# Mutational analysis of a minibinder against a SoxY domain

The target was an Ig-like SoxY domain-containing protein from an unclassified Sulfuricurvum.

Target sequence: MNRRSFIKWVHALGALALINPSVLGHKLHAYEEAIEITFDDAFAEYLDGQKVEDGSKIMVLNIPDTPENGAVVPVEVTINHPMEAGNYIENITILTTKNKVNKAVSYDVSLASGMAYLMANVKMGQTQEVVILARTNSGKIYKASKSVQIALGGCG

Starting minibinder: DYIELQIKGMKFDEDTDELELELEDGSIVKISIYAFVDDVIEVFVNGKKRKIYFDYDENKIFIEED

Predicted complex (target, then binder):
Amino acid sequence: MNRRSFIKWVHALGALALINPSVLGHKLHAYEEAIEITFDDAFAEYLDGQKVEDGSKIMVLNIPDTPENGAVVPVEVTINHPMEAGNYIENITILTTKNKVNKAVSYDVSLASGMAYLMANVKMGQTQEVVILARTNSGKIYKASKSVQIALGGCG
Amino acid sequence: DYIELQIKGMKFDEDTDELELELEDGSIVKISIYAFVDDVIEVFVNGKKRKIYFDYDENKIFIEED
Repeated sequence: MNRRSFIKWVHALGALALINPSVLGHKLHAYEEAIEITFDDAFAEYLDGQKVEDGSKIMVLNIPDTPENGAVVPVEVTINHPMEAGNYIENITILTTKNKVNKAVSYDVSLASGMAYLMANVKMGQTQEVVILARTNSGKIYKASKSVQIALGGCG
Repeated sequence: DYIELQIKGMKFDEDTDELELELEDGSIVKISIYAFVDDVIEVFVNGKKRKIYFDYDENKIFIEED
């Protein structure tokens, strides 16, 4: 089945019009000029002084050990945690550790979602860890990580 | 054919170079435009999995329902 057979086009009038498409397009093409965001800074900002707990027992990570293409690494997480009023995952964040910009995706999860789940394709320029963070509505923070091996070309 | 739009709002933060999407259930996805390619994201919205695609070359966003 063609995955695009059900795609709705978000009409370009919305946020793209508000952002000015030519400015956004320029930013997307010039990412080599990005301001560095280190893992340490992104991690410290996420924690905001809170303790981090081991999330490896509740997080199911589906990330290739050695992806075919380091420019497109699928990062999928499912968090086995209640999604109930007063006790739910309110944020999932994907950090890389050795990129220029290491805060890849931040997702504020709605209780109505029914599942604490996120998948995104992430660029990784070299062998590094990918770090998944999740925060509950009570402020508890869980962490899991996985090492991803990025193969360099043999004729180099 | 046409499936109702599921994005409530969209904005771009020029200080962080992040695209922010507000989805119909009030959830928010923030995406660094430097951190990934093909900008495909999957999340659950109102109990259903949704795929969101970004096309840099045409400056477009696509949404796929399961």

All structures and binding outcomes described here were predicted computationally, not measured.

## Y34F + E42L

With Y34F + E42L, predicted binding was greatly reduced, and the starting design remained the incumbent. Binder Y34, in a loop, had rested against target Y31, A34 and V101. Binder E42, on strand 4, had hydrogen-bonded to target Y117 and paired with the backbone of M119. Both mutations removed polar groups, and leucine could not replace glutamate's side-chain bond. The variant could not be placed reliably on the target, however, and neither mutation could be singled out.

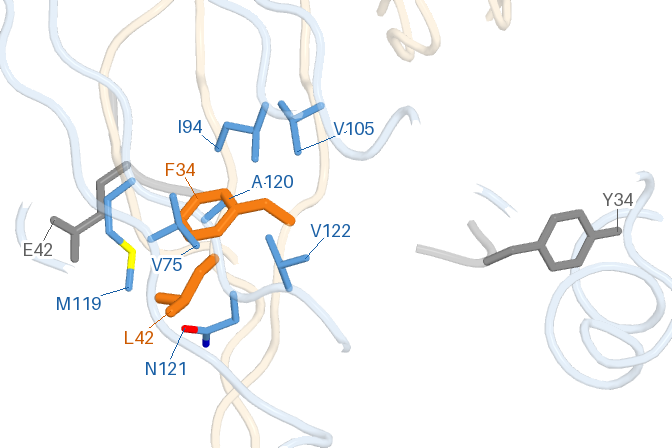
Y34F + E42L laid onto the starting pose near target V105 and M119 to V122, with old side chains gray, new ones orange and target residues blue. Here and below, any dashes link polar atoms that lie close in one sampled model; the discussion ignores those that don't recur across predictions.

## I31Q + S32N

I31Q + S32N was predicted to improve binding and became the incumbent. On binder strand 3, N32 preserved the backbone hydrogen bond to target A104 and reached V101, which binder Y34 released as the pose shifted. Q31, like the isoleucine before it, only grazed the target. Binder D17 also gained packing and a hydrogen bond at target I35, so the benefit may have come partly from repositioning.

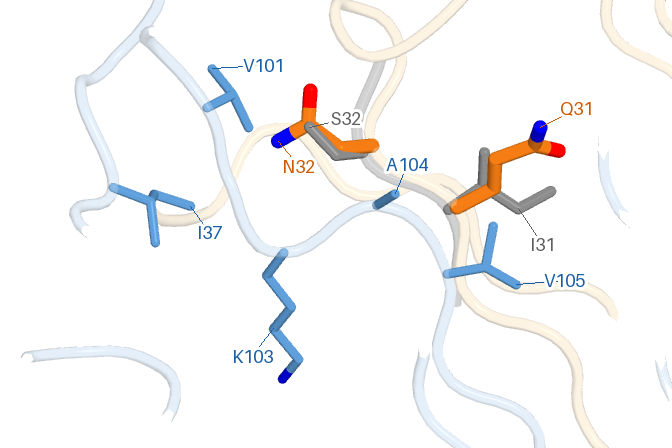
I31Q + S32N beside target I37, V101, K103, A104 and V105.

## D17K + Y56K

The D17K + Y56K variant was expected to be a much weaker binder and was discarded. Lysine at 17, on binder strand 2, still lay against target I35 but lost aspartate's hydrogen bond to its backbone. In a binder loop, Y56 had covered target L24 and L28, whereas K56 found no lasting partner. A charged side chain probably suited those leucines poorly, although either mutation could have contributed.

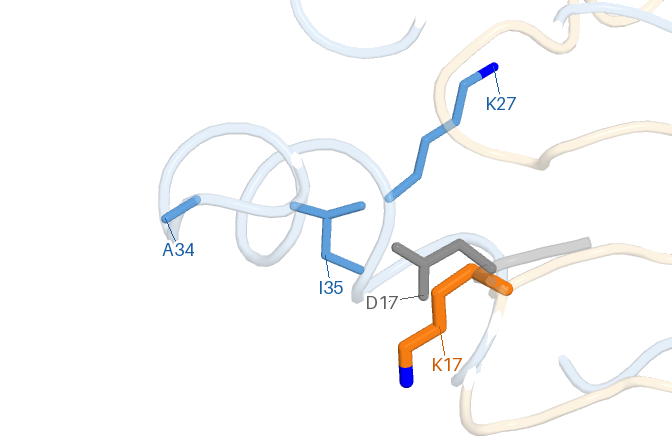
D17K with target K27, A34 and I35.

## I41N

I41N was predicted to impair binding severely and was not retained. On binder strand 4, I41 had made only glancing contact with target V105, L118, M119 and A120, yet the variant had no dependable bound arrangement. Such light contacts hardly explained the loss. A polar amide may have been costly in these hydrophobic surroundings, or may have unsettled the binder's own fold.

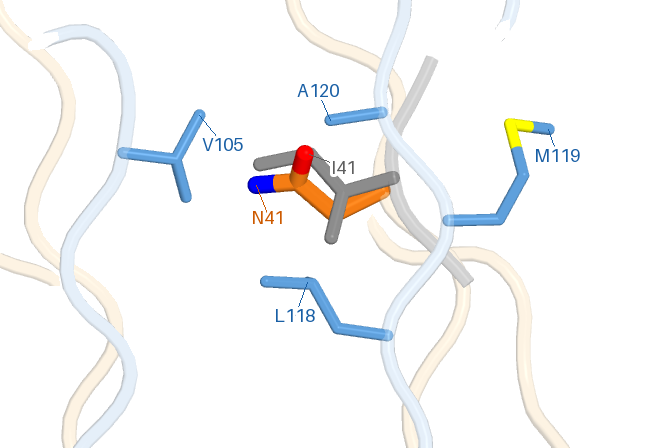
I41N among target V105, L118, M119 and A120.

## A35S + K49D

A35S + K49D was expected to reduce affinity, so the incumbent stood. In its binder loop, S35 kept alanine's contact with target A104 and backbone bond to K123. Binder K49, on strand 5, had lain against target Y117, and the shorter aspartate did not hold that contact. The shifted pose also lost hydrogen bonds from binder E42 to target Y117 and from binder D17 to target I35. Disruption around Y117 was one plausible cause.

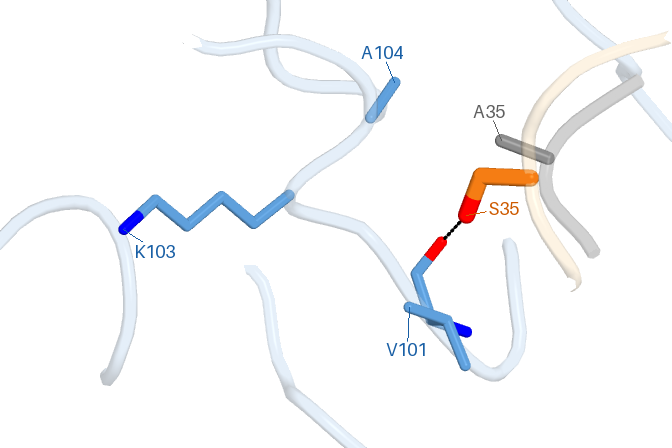
A35S beside target V101, K103 and A104.

## I33S

I33S was expected to hurt binding and was dropped. Isoleucine in this binder loop had leaned on target K27, whereas serine made no persistent contact and the binder moved. The small polar side chain probably lacked the surface to pack against the aliphatic part of the lysine.

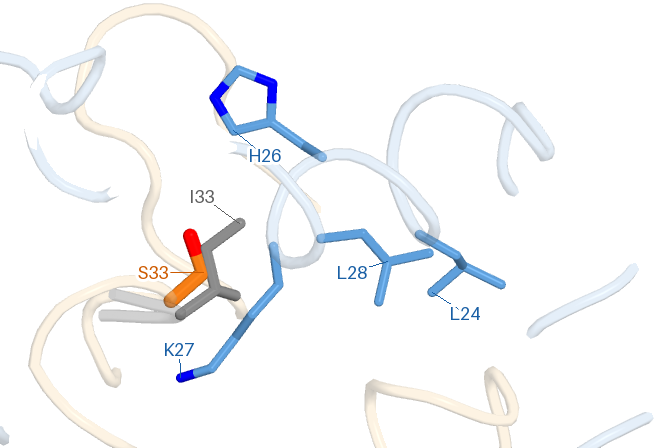
I33S near target L24, H26, K27 and L28.

## Y34M

Y34M left predicted binding essentially unchanged, and tyrosine was kept. Binder Y34 had hydrogen-bonded to the backbone of target K27 and contacted Y31 and A34; methionine merely brushed target L28 and V101. Binder D17 also parted from target I35 as the pose shifted. The contacts did not explain why these losses were tolerated.

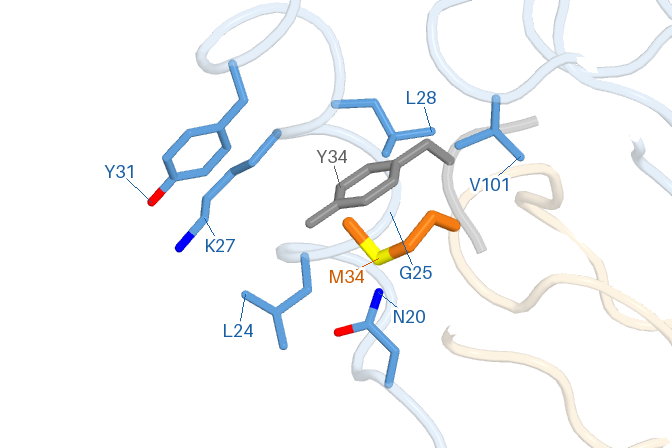
Y34M with target K27, L28, Y31 and V101.

## D25N + I33F

For D25N + I33F, predicted binding was reduced, and neither mutation was carried forward. Binder loop residue N25 retained the backbone hydrogen bond to target S110 and added a bond to S113. F33, however, lost isoleucine's contact with target K27, and binder F44 lost its backbone bond to target Y107 in the altered pose. Together with I33S, this suggested that position 33 preferred isoleucine's shape, although removing the charge at 25 might also have mattered.

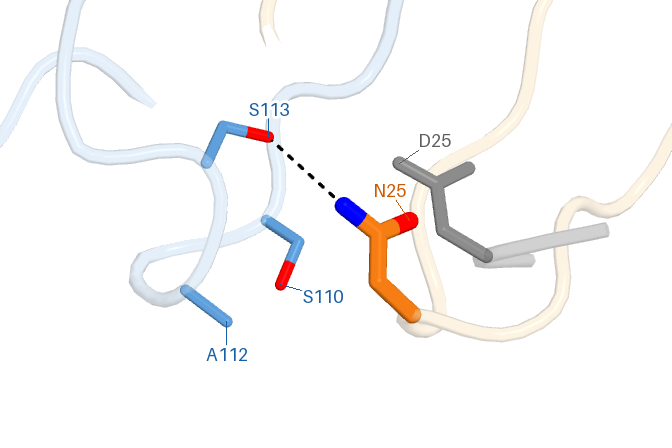
D25N beside target S110, A112 and S113.

## D15H + D25Q

D15H + D25Q was expected to give a weaker binder and was set aside. Binder loop position 15 scarcely reached target I35 with either side chain. Q25 kept the backbone bond to target S110 and added contact with A112, while the shifted pose brought binder F12 and I33 against target H26. These gains did not account for the decline, though this variant, like the preceding one, had lost the negative charge at 25.

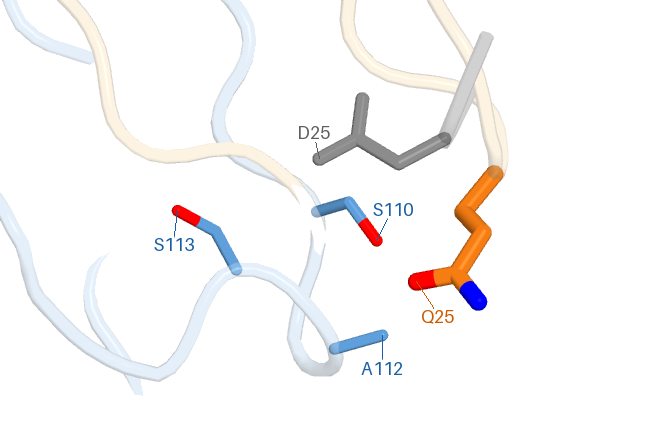
D25Q beside target S110, A112 and S113.

## M10H + E18D

M10H + E18D made little difference to predicted binding and was not adopted. On binder strand 1, H10 exchanged methionine's packing against target A12 for faint contact with L18, I19 and N20. On strand 2, the shorter D18 lost the salt bridge to target K103. The pose moved, separating binder D17 from target I35, but new contacts, including a backbone bond between binder V37 and target N121, may have compensated.

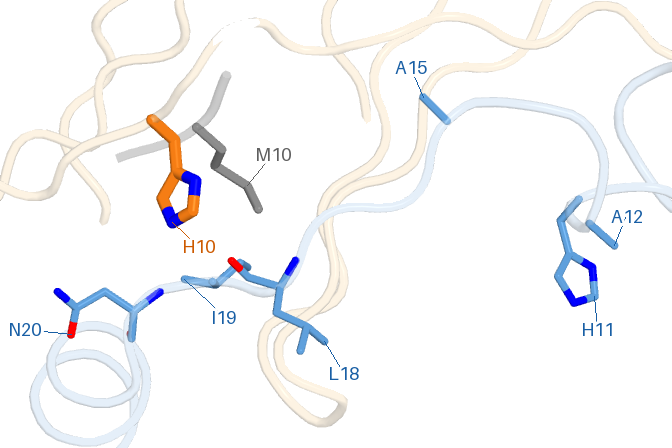
M10H near target A12, L18, I19 and N20.

## F12L + K60Q

With F12L + K60Q, expected affinity was about the same, and the incumbent stayed. Binder F12, on strand 1, had contacted target L16 and V23; leucine met target L24 instead, perhaps trading one hydrophobic patch for another. On binder strand 6, Q60 largely withdrew from target W9, and elsewhere binder D17 lost its hydrogen bond to target I35, without evident net cost.

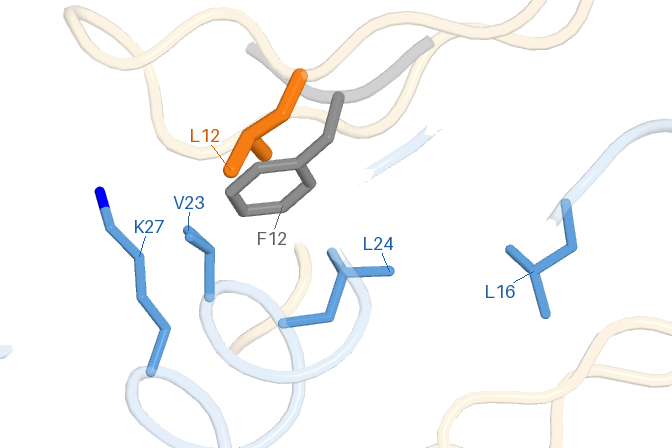
F12L with target L16, V23, L24 and K27.

## E14R

E14R was expected neither to help nor to hurt appreciably and was not kept. Glutamate in this binder loop had hydrogen-bonded to target N20, whereas arginine only skimmed N20 and I35. Binder F62 gained contact with target F6, while binder I33 left target K27. Tolerance of a charge reversal suggested that the bond to N20 contributed little.

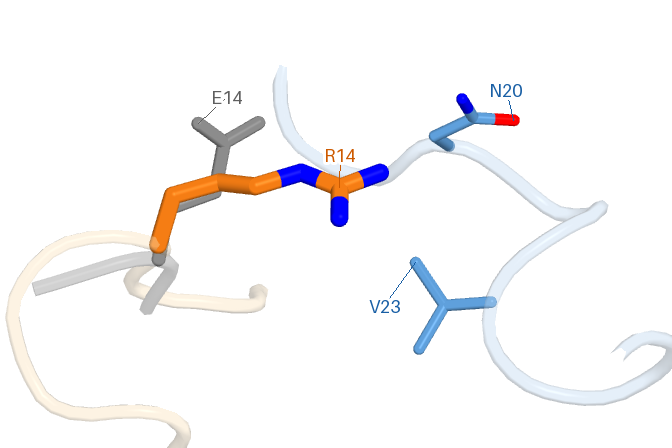
E14R near target N20 and V23.

## V43L

V43L was expected to enhance affinity, and this variant replaced the incumbent. Both side chains, on binder strand 4, sat against target Y107, but the longer leucine may have filled the space beside the ring more fully. The pose also adjusted so that binder F12 and I33 contacted target H26 and binder D17 hydrogen-bonded to it. Part of the gain could therefore have been indirect.

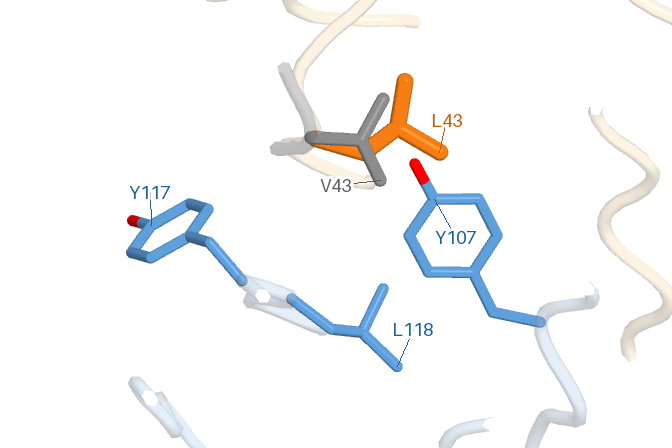
V43L with target Y107, Y117 and L118.

## L43A + F62H

L43A + F62H was predicted to impair binding greatly and was rejected. Alanine still touched target Y107, but offered much less hydrophobic surface. On binder strand 6, F62 had been marginally in contact with target V10, and histidine had no stable partner; binder M10 also lost target I19. A need for bulk at 43 would agree with V43L, although an effect of F62H, perhaps on the binder's fold, could not be excluded.

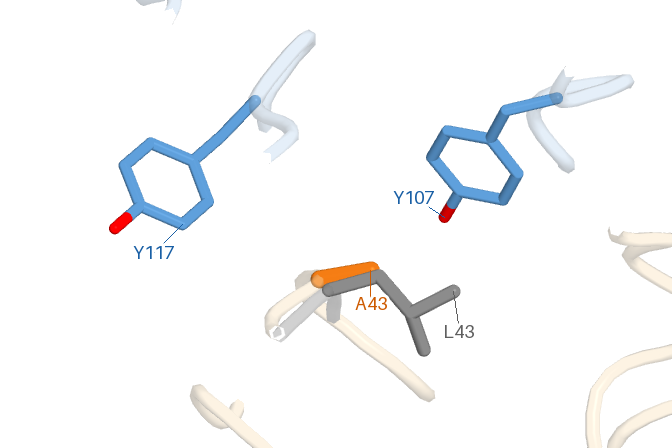
L43A beside target Y107 and Y117.

## D25E + D39Q

With D25E + D39Q, predicted binding was improved, and both mutations entered the incumbent. Binder E25 kept the negative charge and the backbone bond to target S110, and added packing against that serine. On binder strand 4, D39 had lacked a steady partner, whereas Q39 lay against target N121 and hydrogen-bonded to its backbone. Binder D38 also gained a backbone bond to N121, while binder D17 lost its bonds to target H26 and I35. Longer reach may have helped at either mutated site.

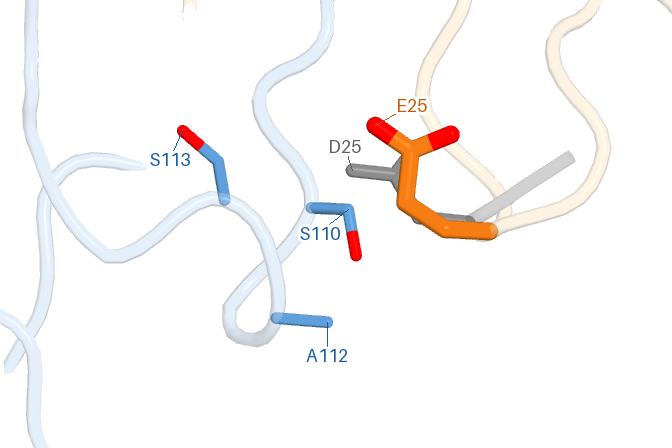
D25E beside target S110, A112 and S113.

## Y34V + F44Y

Y34V + F44Y was expected to reduce affinity sharply, leaving the incumbent in place. Binder V34 contacted target A30, Y31, A34 and V101 but lost tyrosine's hydrogen bond to the H26 backbone. On binder strand 4, Y44 kept phenylalanine's contacts with target S113, M115 and Y117. The shifted pose separated binder I33 from target H26 and binder V37 from target A71. Since Y34M had been tolerated, valine's branching or the added hydroxyl at 44 may have mattered more than losing the ring at 34.

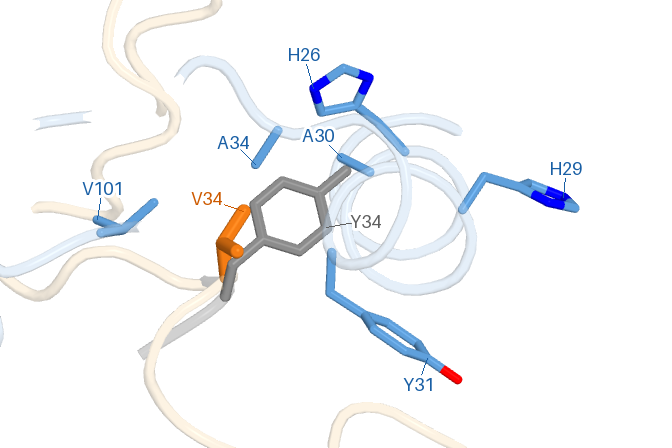
Y34V among target H26, A30, Y31, A34 and V101.

## I31Q + S32N + V43L + D25E + D39Q

The best design combined these five mutations and was expected to be a far stronger binder than the starting sequence, with a confidently modelled interface.

Final design: DYIELQIKGMKFDEDTDELELELEEGSIVKQNIYAFVDQVIELFVNGKKRKIYFDYDENKIFIEED

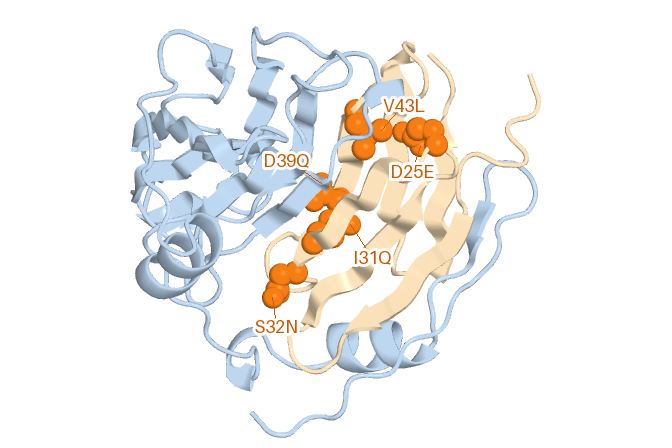
The final complex, with the target pale blue, the binder pale orange and side chains that differ from the start as orange spheres.

## What the predictions favored

The predictions favored a binder that paired its backbone with the target's: binder I28, K30 and N32 with target D108, S106 and A104; binder E42 with target M119; and binder N59, I61 and I63 with target I19, A17 and A15.

On this framework, single mutations supported aliphatic side chains at three binder positions: leucine at 43 against target Y107, isoleucine at 41 near target V105 and L118, and isoleucine at 33 beside target H26 or K27. Paired mutations pointed less certainly to binder Q31 with N32 near target V101, and to binder E25 at target S110 with Q39 at target N121. Binder E42, F44 and K49 surrounded target Y117, and every variant altering one of them had reduced predicted binding, though each carried a second mutation.

The predictions argued against small polar residues at binder positions 33 and 41. More tentatively, they disfavored phenylalanine at 33, neutral amides at 25, valine at 34, alanine at 43, histidine at 62 and lysines at 17 and 56. Binder positions 10, 12, 14, 18 and 60 tolerated the variants tested, and added contacts alone did not ensure better predicted binding.